Designing a minibinder against a bacterial nucleotidyltransferase

The target is a bacterial nucleotidyltransferase: MILNTDHLRRCIRTMQSSLTLYEQAESESIDQEVFRNAIVKGYELTQETAFKLLKKALRDFGHGAKKLDATPIKEILRLAATHGLMTLEEVERWFAYRDNRNSTAHDYGEGFAKETLVLLPGFIADVTRLEAMLRERFGEKDDNAQA

The starting binder is: KRKRRRRDDDDDDDDDDDDDDDDDDEDDDDDFLEYLTEKLEKFVSLAAMLRKMRKENGGGDADEADKLLRELHKEFRKMLKRRQ

Computed backbone of the complex, before any changes:
């Protein structure tokens, strides 16, 4: 199977840009609020995009697409580790990213963004690594592109 | 107390109708996710441009860029609330 990871790369780039602009913004300014909200949405979208790609990759190991769609995300992450797509340490960090998204949904605004901002550098590193792995193992190759 | 008449998840189709990579794959969800990503990407790009305009200009031009940013942000928040 061939995966296109360009969408995920766009998500990562947008989130990195939002973080840089957030860090440059004055405290309590409209800019800070704008880029904080962009980070929050980007964090959500990047995770959803990464999870959909990971599910597509898992189809190469014999899992049906409909069954994968019905499988909880934490089980998807465990399954990825079983097939050698992630280490157990990566899976544990991804559990934290997933829980952060869910456990702070009740407290939108500054509280949610602060917790996300703490995790964000590690998340960006981990999702960048995931994108690179998916591109390397399932991405278009010269041979596959001409077949 | 759950009734057996309702399925739990609307996505619960059989496994055997999609191994073929064809007509009825997950394109609708992928399309929507990509649409939201494009909207976010454009929002961030425009907001950054308006910030740059405020820093490079003074007086009324900076005030106009600030007003436009606030309007852009309001529409962004409205768009996010509609379908989440």

All structures and effects on binding described here come from a structure prediction model, and none has been measured in a laboratory.

Trial 1. Problem: What do E41L, R51G and Q84N do to the starting binder? Solution: The predicted effect is negative, so the start remains the parent sequence, the design on which new mutations are made. Binder Glu41 and Arg51 originally form salt bridges with target Arg10 and Asp31. Leu41 rests against target Thr14 instead, Gly51 only grazes Asp31, and Asn84 adds just faint contacts. Losing both charge pairs plausibly explains the setback.

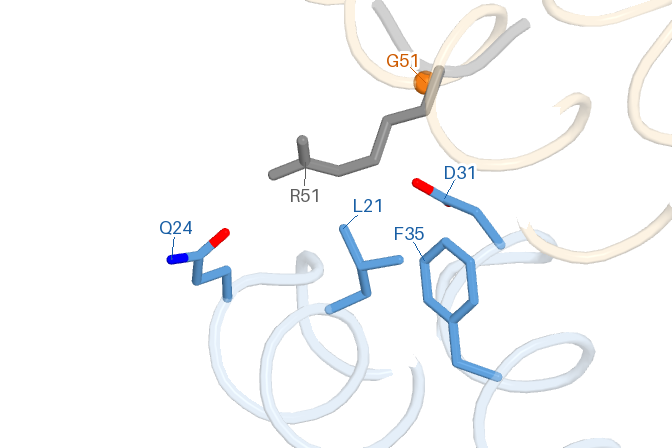
R51G, with the old side chain in gray, the new residue in orange, and target Leu21, Gln24, Asp31 and Phe35 in blue. Dashes in these pictures mark polar contacts in a single prediction; some don't hold up in repeat predictions, and the text doesn't count them.

Trial 2. Problem: How does the binder fare with T37P, A48L and R70L? Solution: It comes out far behind in the prediction. In the parent sequence, Thr37 hydrogen bonds to target His7, Ala48 meets target Leu21, and Arg70 lies against target Ile30. The variant cannot be placed reliably, so its contacts are unknown. Proline is a reasonable suspect, because it lacks the backbone hydrogen bond donor that would support the binder's first helix.

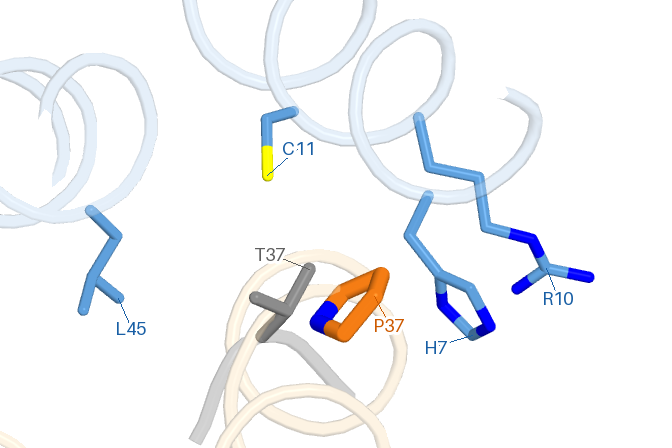
T37P beside target His7, Arg10, Cys11 and Leu45.

Trial 3. Problem: What follows from A48K, F76V and R77L? Solution: The predicted effect is strongly negative. Binder Lys48 still meets target Leu21, and position 77 stays marginal. On the binder's second helix, Phe76 lay against target Lys41, whereas Val76 touches target Asn37. Valine may be too small here, or lysine too large at 48, but the trial cannot separate them.

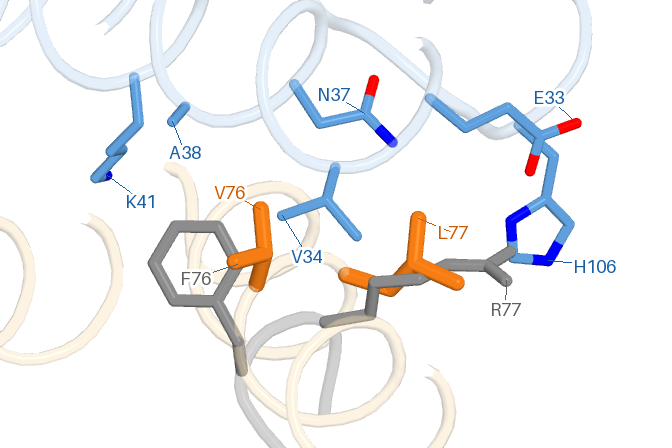
F76V and R77L near target Glu33, Val34, Asn37, Ala38 and Lys41.

Trial 4. Problem: Where do E34I, A47G and L80M leave the design? Solution: It comes out behind in the prediction. Binder position 34 trades a salt bridge with target Arg10 for contact with target His7, and Gly47 lacks the methyl group that met target Phe35. Binder Met80 keeps leucine's contact with target Lys41 and reaches Tyr108 too, apparently without making up the difference.

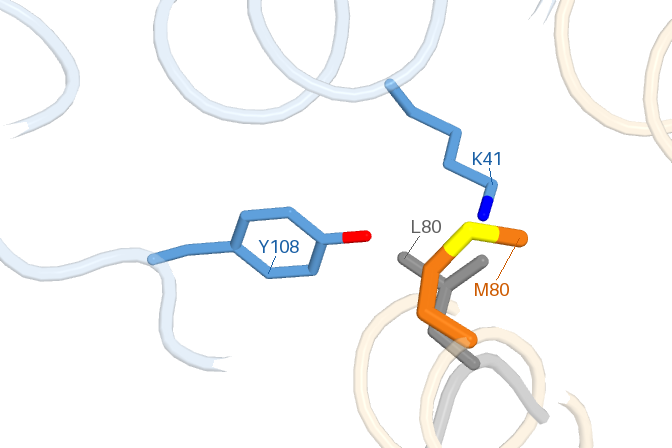
L80M with target Lys41 and Tyr108.

Trial 5. Problem: What happens with L33I, D66N and R70Y? Solution: The predicted effect is negative. Each mutated position keeps its target partners: Glu48 and Lys52 for 33, and Ile30 for 70 and, faintly, 66. Elsewhere, binder Glu34 loses its salt bridge to target Arg10, and binder Leu40 leaves target Leu45. The cost may be indirect, since the local contacts do not explain it.

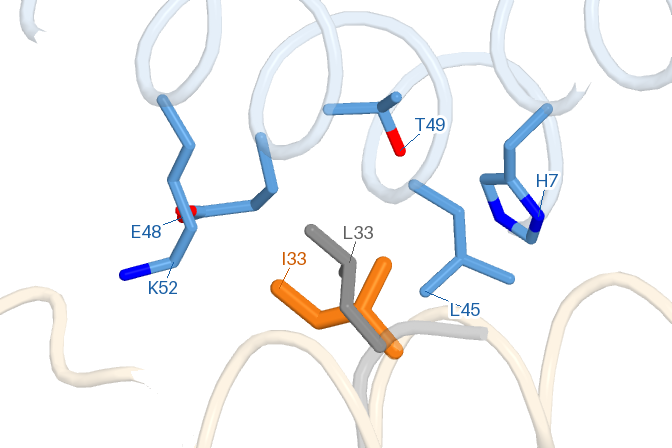
L33I among target Leu45, Glu48, Thr49 and Lys52.

Trial 6. Problem: How do T37Q, L69M and F76L affect the design? Solution: It comes out ahead in the prediction and becomes the parent sequence. Binder Gln37 stays against target His7 and Cys11, exchanging threonine's hydrogen bond to His7 for bonds to target Thr14 and the Arg10 backbone. Met69 retains target Ile30 and Val34. Leu76 settles against target Val34, Asn37 and Ala38, while binder Met79 takes over the contact with target Lys41. Glutamine's reach and leucine's fit may both contribute.

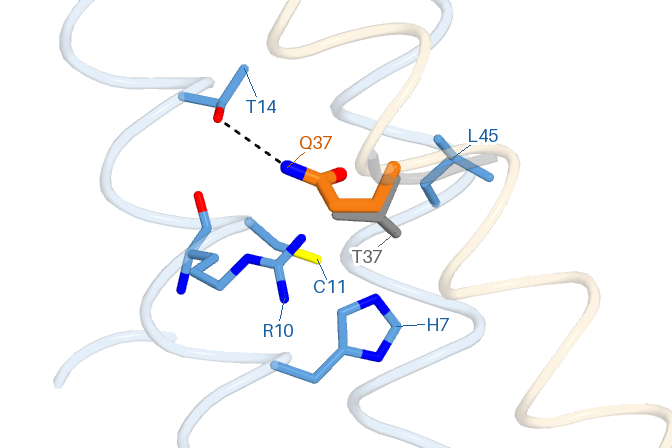
T37Q with target His7, Arg10, Cys11 and Thr14.

Trial 7. Problem: What do D20N, E41D and M69F bring to this parent sequence? Solution: The predicted effect is strongly negative. Binder loop position 20 has no lasting contact either way. Asp41 keeps the salt bridge to target Arg10 and hydrogen bonds to target Thr14, while binder Gln37 loses its own bond there. Phe69 adds target Asp31 and Phe35 to methionine's partners. The rigid ring might disturb the fit, but the contacts do not explain so large a drop.

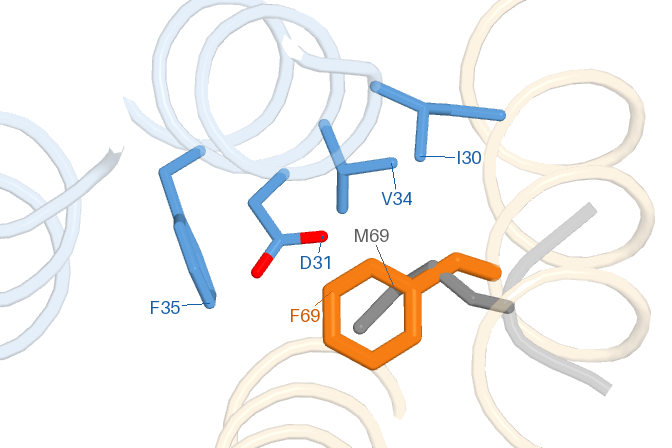
M69F beside target Ile30, Asp31, Val34 and Phe35.

Trial 8. Problem: What is the result of A47M, R54Y and L76T? Solution: The variant falls far behind in the prediction, with no dependable placement on the target. In the parent sequence, Ala47 meets target Phe35, Arg54 pairs with target Asp31, and Leu76 covers target Val34, Asn37 and Ala38. Extra bulk at 47, lost charge at 54 and a smaller, more polar residue at 76 are all possible causes.

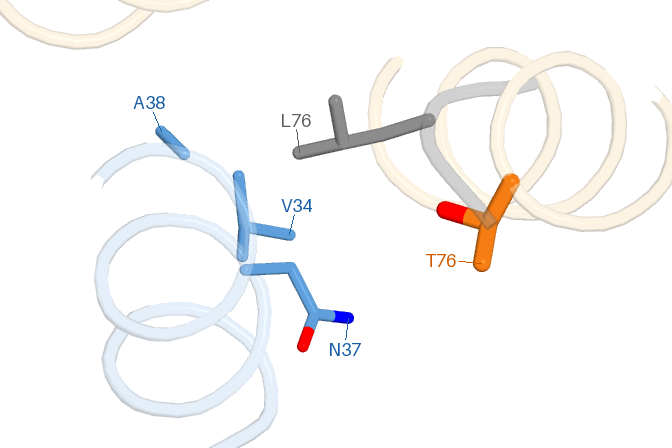
L76T overlaid on the parent sequence's pose, with target Val34, Asn37 and Ala38.

Trial 9. Problem: How does the design respond to D19T, L33E and L40F? Solution: The predicted effect is large and negative. Binder position 19 stays off the interface, while Glu33 forms a salt bridge with target Lys52 but gives up target Glu48. Binder Leu40 sits among target Thr14, Ala38, Lys41 and Leu45. Phe40 also reaches target Gly42, the binder shifts, and its Leu36 loses Leu45. This suggests a pocket too tight for the ring.

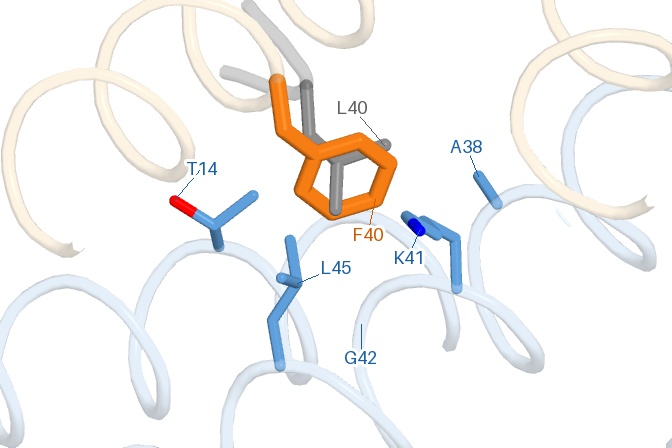
L40F among target Thr14, Ala38, Lys41, Gly42 and Leu45.

Trial 10. Problem: What comes of D21Q, R51Q and L76I? Solution: The prediction is about level, and the parent sequence stays. Binder Gln51 trades arginine's hydrogen bonds with target Gln24 for contact with target Phe35. Ile76 keeps target Asn37 and Ala38 but leaves Val34, which binder Phe43 now touches. Loop position 21 remains uninvolved. These exchanges may roughly cancel.

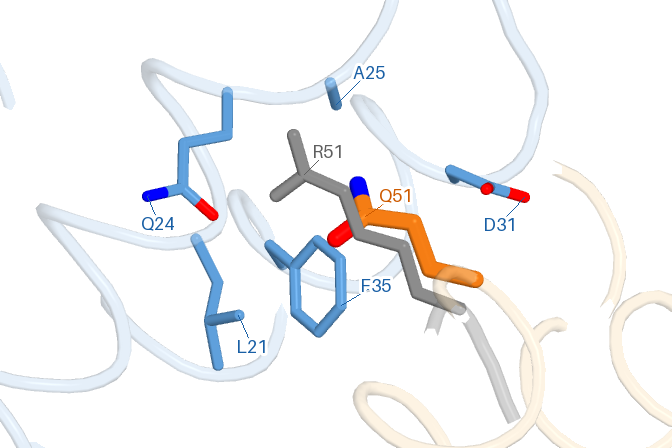
R51Q near target Leu21, Gln24, Asp31 and Phe35.

Trial 11. Problem: What about D18E, A47G and R51L? Solution: The predicted effect is roughly neutral, and none is kept. Binder Gly47 largely loses target Phe35, Leu51 lies against target Asp31 instead of bonding to Gln24, and loop position 18 still has no stable partner. Together with trial 10, this suggests that the hydrogen bonds of binder Arg51 are dispensable.

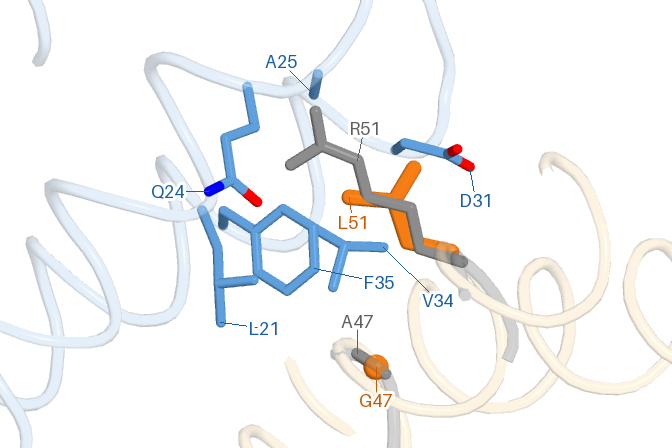
R51L and A47G with target Gln24, Asp31, Val34 and Phe35.

Trial 12. Problem: How do L33H, E41W and H73M compare with the parent sequence? Solution: They come out behind in the prediction. Binder His33 hydrogen bonds to leucine's former neighbors, target Glu48 and Lys52. Trp41 lies against target Arg13 and Thr14 but gives up the Arg10 salt bridge. Met73 keeps histidine's neighbors and adds target Asn37, yet loses the hydrogen bond to target Glu33. The lost polar interactions may outweigh the new contacts.

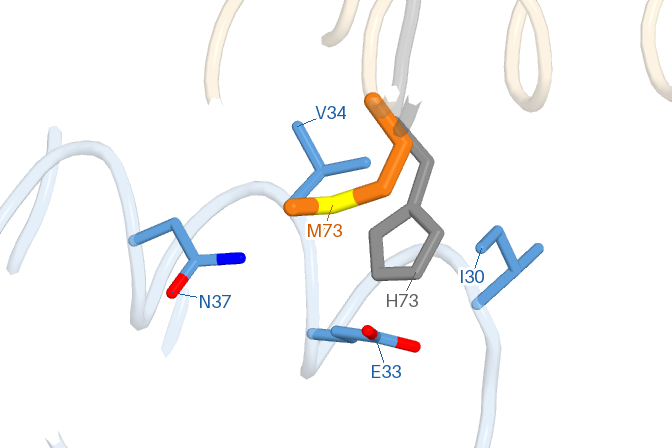
H73M beside target Ile30, Glu33, Val34 and Asn37.

Trial 13. Problem: What do D22N, A48M and R54Y do together? Solution: The predicted effect is strongly negative. Binder loop position 22 loses only fleeting contacts, and Met48 meets target Leu21 as alanine did. Tyr54 forfeits arginine's salt bridge with target Asp31 and finds no replacement, while binder Arg51 loses a hydrogen bond to target Gln24. Both crowding at 48 and lost charge at 54 would fit the earlier trials.

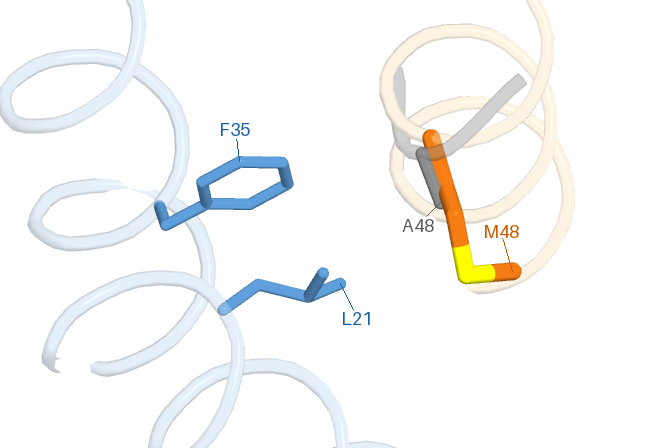
A48M with target Leu21 and Phe35.

Trial 14. Problem: Where does a variant with E26Y, D29E and L80F land? Solution: It lands behind in the prediction. Binder Tyr26 touches target Lys56 in place of a salt bridge with target Arg59, while Glu29 preserves the pairing with target Lys52. Binder Leu80 contacted target Asn37, Val40, Lys41 and Tyr108, but Phe80 retains only Lys41. A flat ring seems to suit this patch less well than leucine.

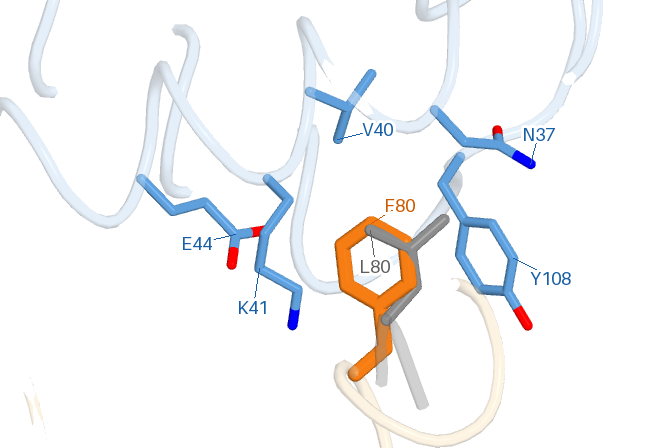
L80F near target Asn37, Val40, Lys41 and Tyr108.

Trial 15. Problem: What follows from Q37V, A47G and H73N? Solution: The predicted effect is positive, and all three mutations enter the parent sequence. Binder Asn73 keeps histidine's hydrogen bond to target Glu33 and adds one to target Asn37, as suits an amide that can both donate and accept. Val37 loses glutamine's hydrogen bonds but stays against target His7 and Cys11, and binder Glu38 now bonds to His7. Gly47 only brushes target Phe35; having also appeared in losing and level variants, it may simply be tolerated.

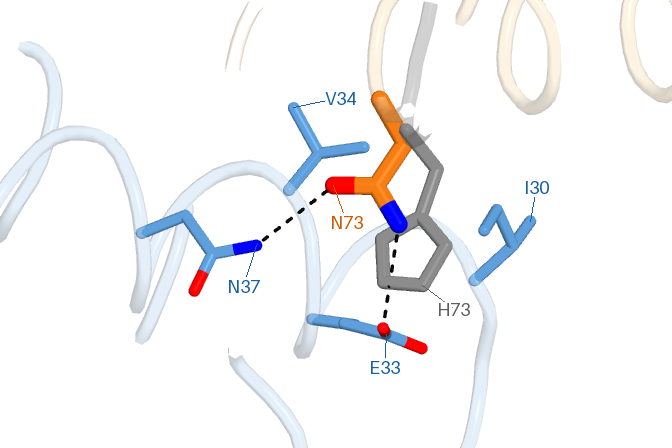
H73N with target Ile30, Glu33, Val34 and Asn37.

Trial 16. Problem: How does this parent sequence respond to E34P, L40F and N73D? Solution: The variant comes out far behind in the prediction. Binder Phe40 adds target Cys11 and Gly42 to leucine's contacts, and the binder again shifts. Asp73 still bonds to target Asn37 but places a negative charge beside target Glu33. Pro34 keeps contact with target His7, though it may strain the helix. Crowding, repulsion and strain could all contribute.

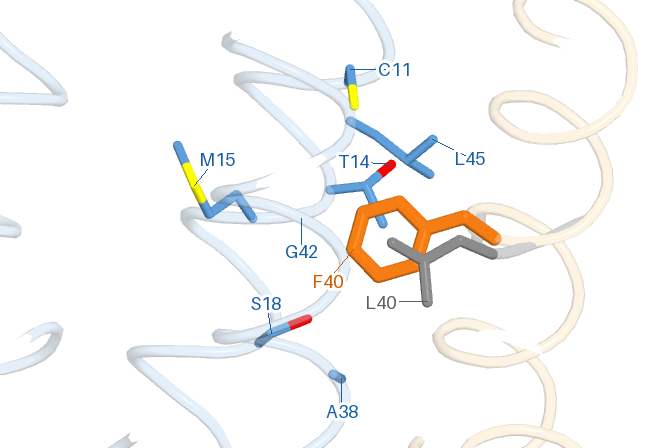
L40F among target Cys11, Thr14, Ala38, Gly42 and Leu45.

Trial 17. Problem: What is the effect of D30E, M79L and Q84N? Solution: The prediction is essentially unchanged, so the parent sequence stands. Binder Asp30 pairs with target Lys52 and Lys56, while Glu30 holds only Lys56. Leu79 reproduces methionine's contact and backbone hydrogen bond with target Lys41, and position 84 stays free. These conservative mutations appear to preserve the chemistry that matters.

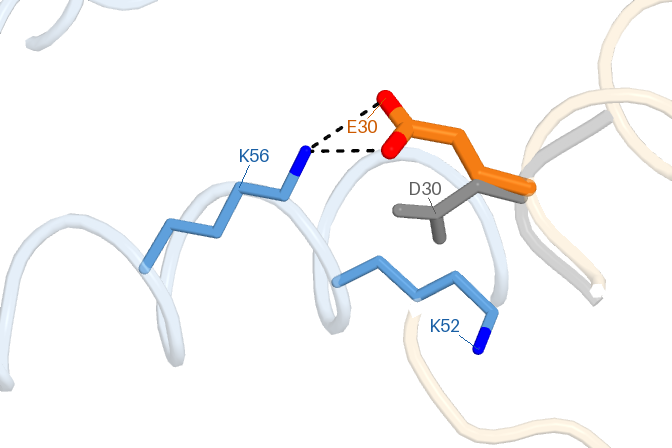
D30E with target Lys52 and Lys56.

Trial 18. Problem: What happens with E26P, L33K and R82Y? Solution: The variant comes out about even in the prediction and is not kept. Binder Pro26 removes a negative charge near target Asp69, and Tyr82 turns a glancing contact with target Lys41 into a backbone hydrogen bond. Lys33 keeps target Glu48 but loses Thr49 and Lys52. Gains and losses may offset each other.

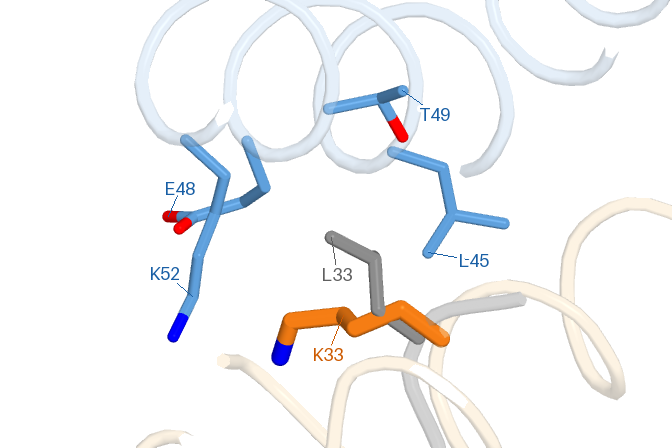
L33K beside target Leu45, Glu48, Thr49 and Lys52.

The best design overall comes from trial 15 and carries T37V, A47G, L69M, H73N and F76L relative to the start: KRKRRRRDDDDDDDDDDDDDDDDDDEDDDDDFLEYLVEKLEKFVSLGAMLRKMRKENGGGDADEADKLMRELNKELRKMLKRRQ

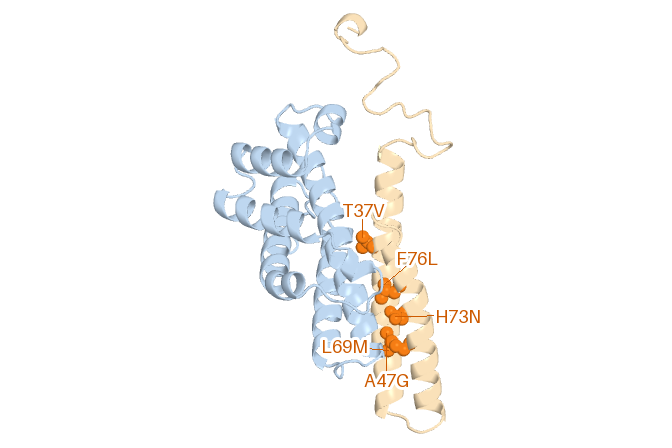
The final complex, with the target in pale blue, the binder in pale orange and side chains that differ from the start as orange spheres.

The predictions favor two binder helices presenting moderately sized nonpolar side chains, flanked by matched polar groups. Because mutations always came in sets, each preference is an inference. On the first helix, the favored pattern is Leu40 in the pocket of target Thr14, Ala38, Lys41 and Leu45, valine or glutamine at 37 against target His7 and Cys11, and a small Ala48 facing target Leu21. Around these, binder Asp30 pairs with target Lys52 and Lys56, binder Glu38 and Glu41 with target Arg10, and binder Arg54 with target Asp31.

On the second helix, the predictions favor flexible Met69 against target Ile30 and Val34, neutral Asn73 bonding to target Glu33 and Asn37, leucine or isoleucine at 76 over target Ala38, and Leu80 beside target Val40 and Lys41. Binder position 51 allows some variety, and 47 accepts alanine or glycine. The predictions argue against phenylalanine at binder positions 40, 69 or 80, larger residues at 48, proline at 34 or 37, valine or threonine at 76, aspartate at 73, and replacing Glu41 or Arg54.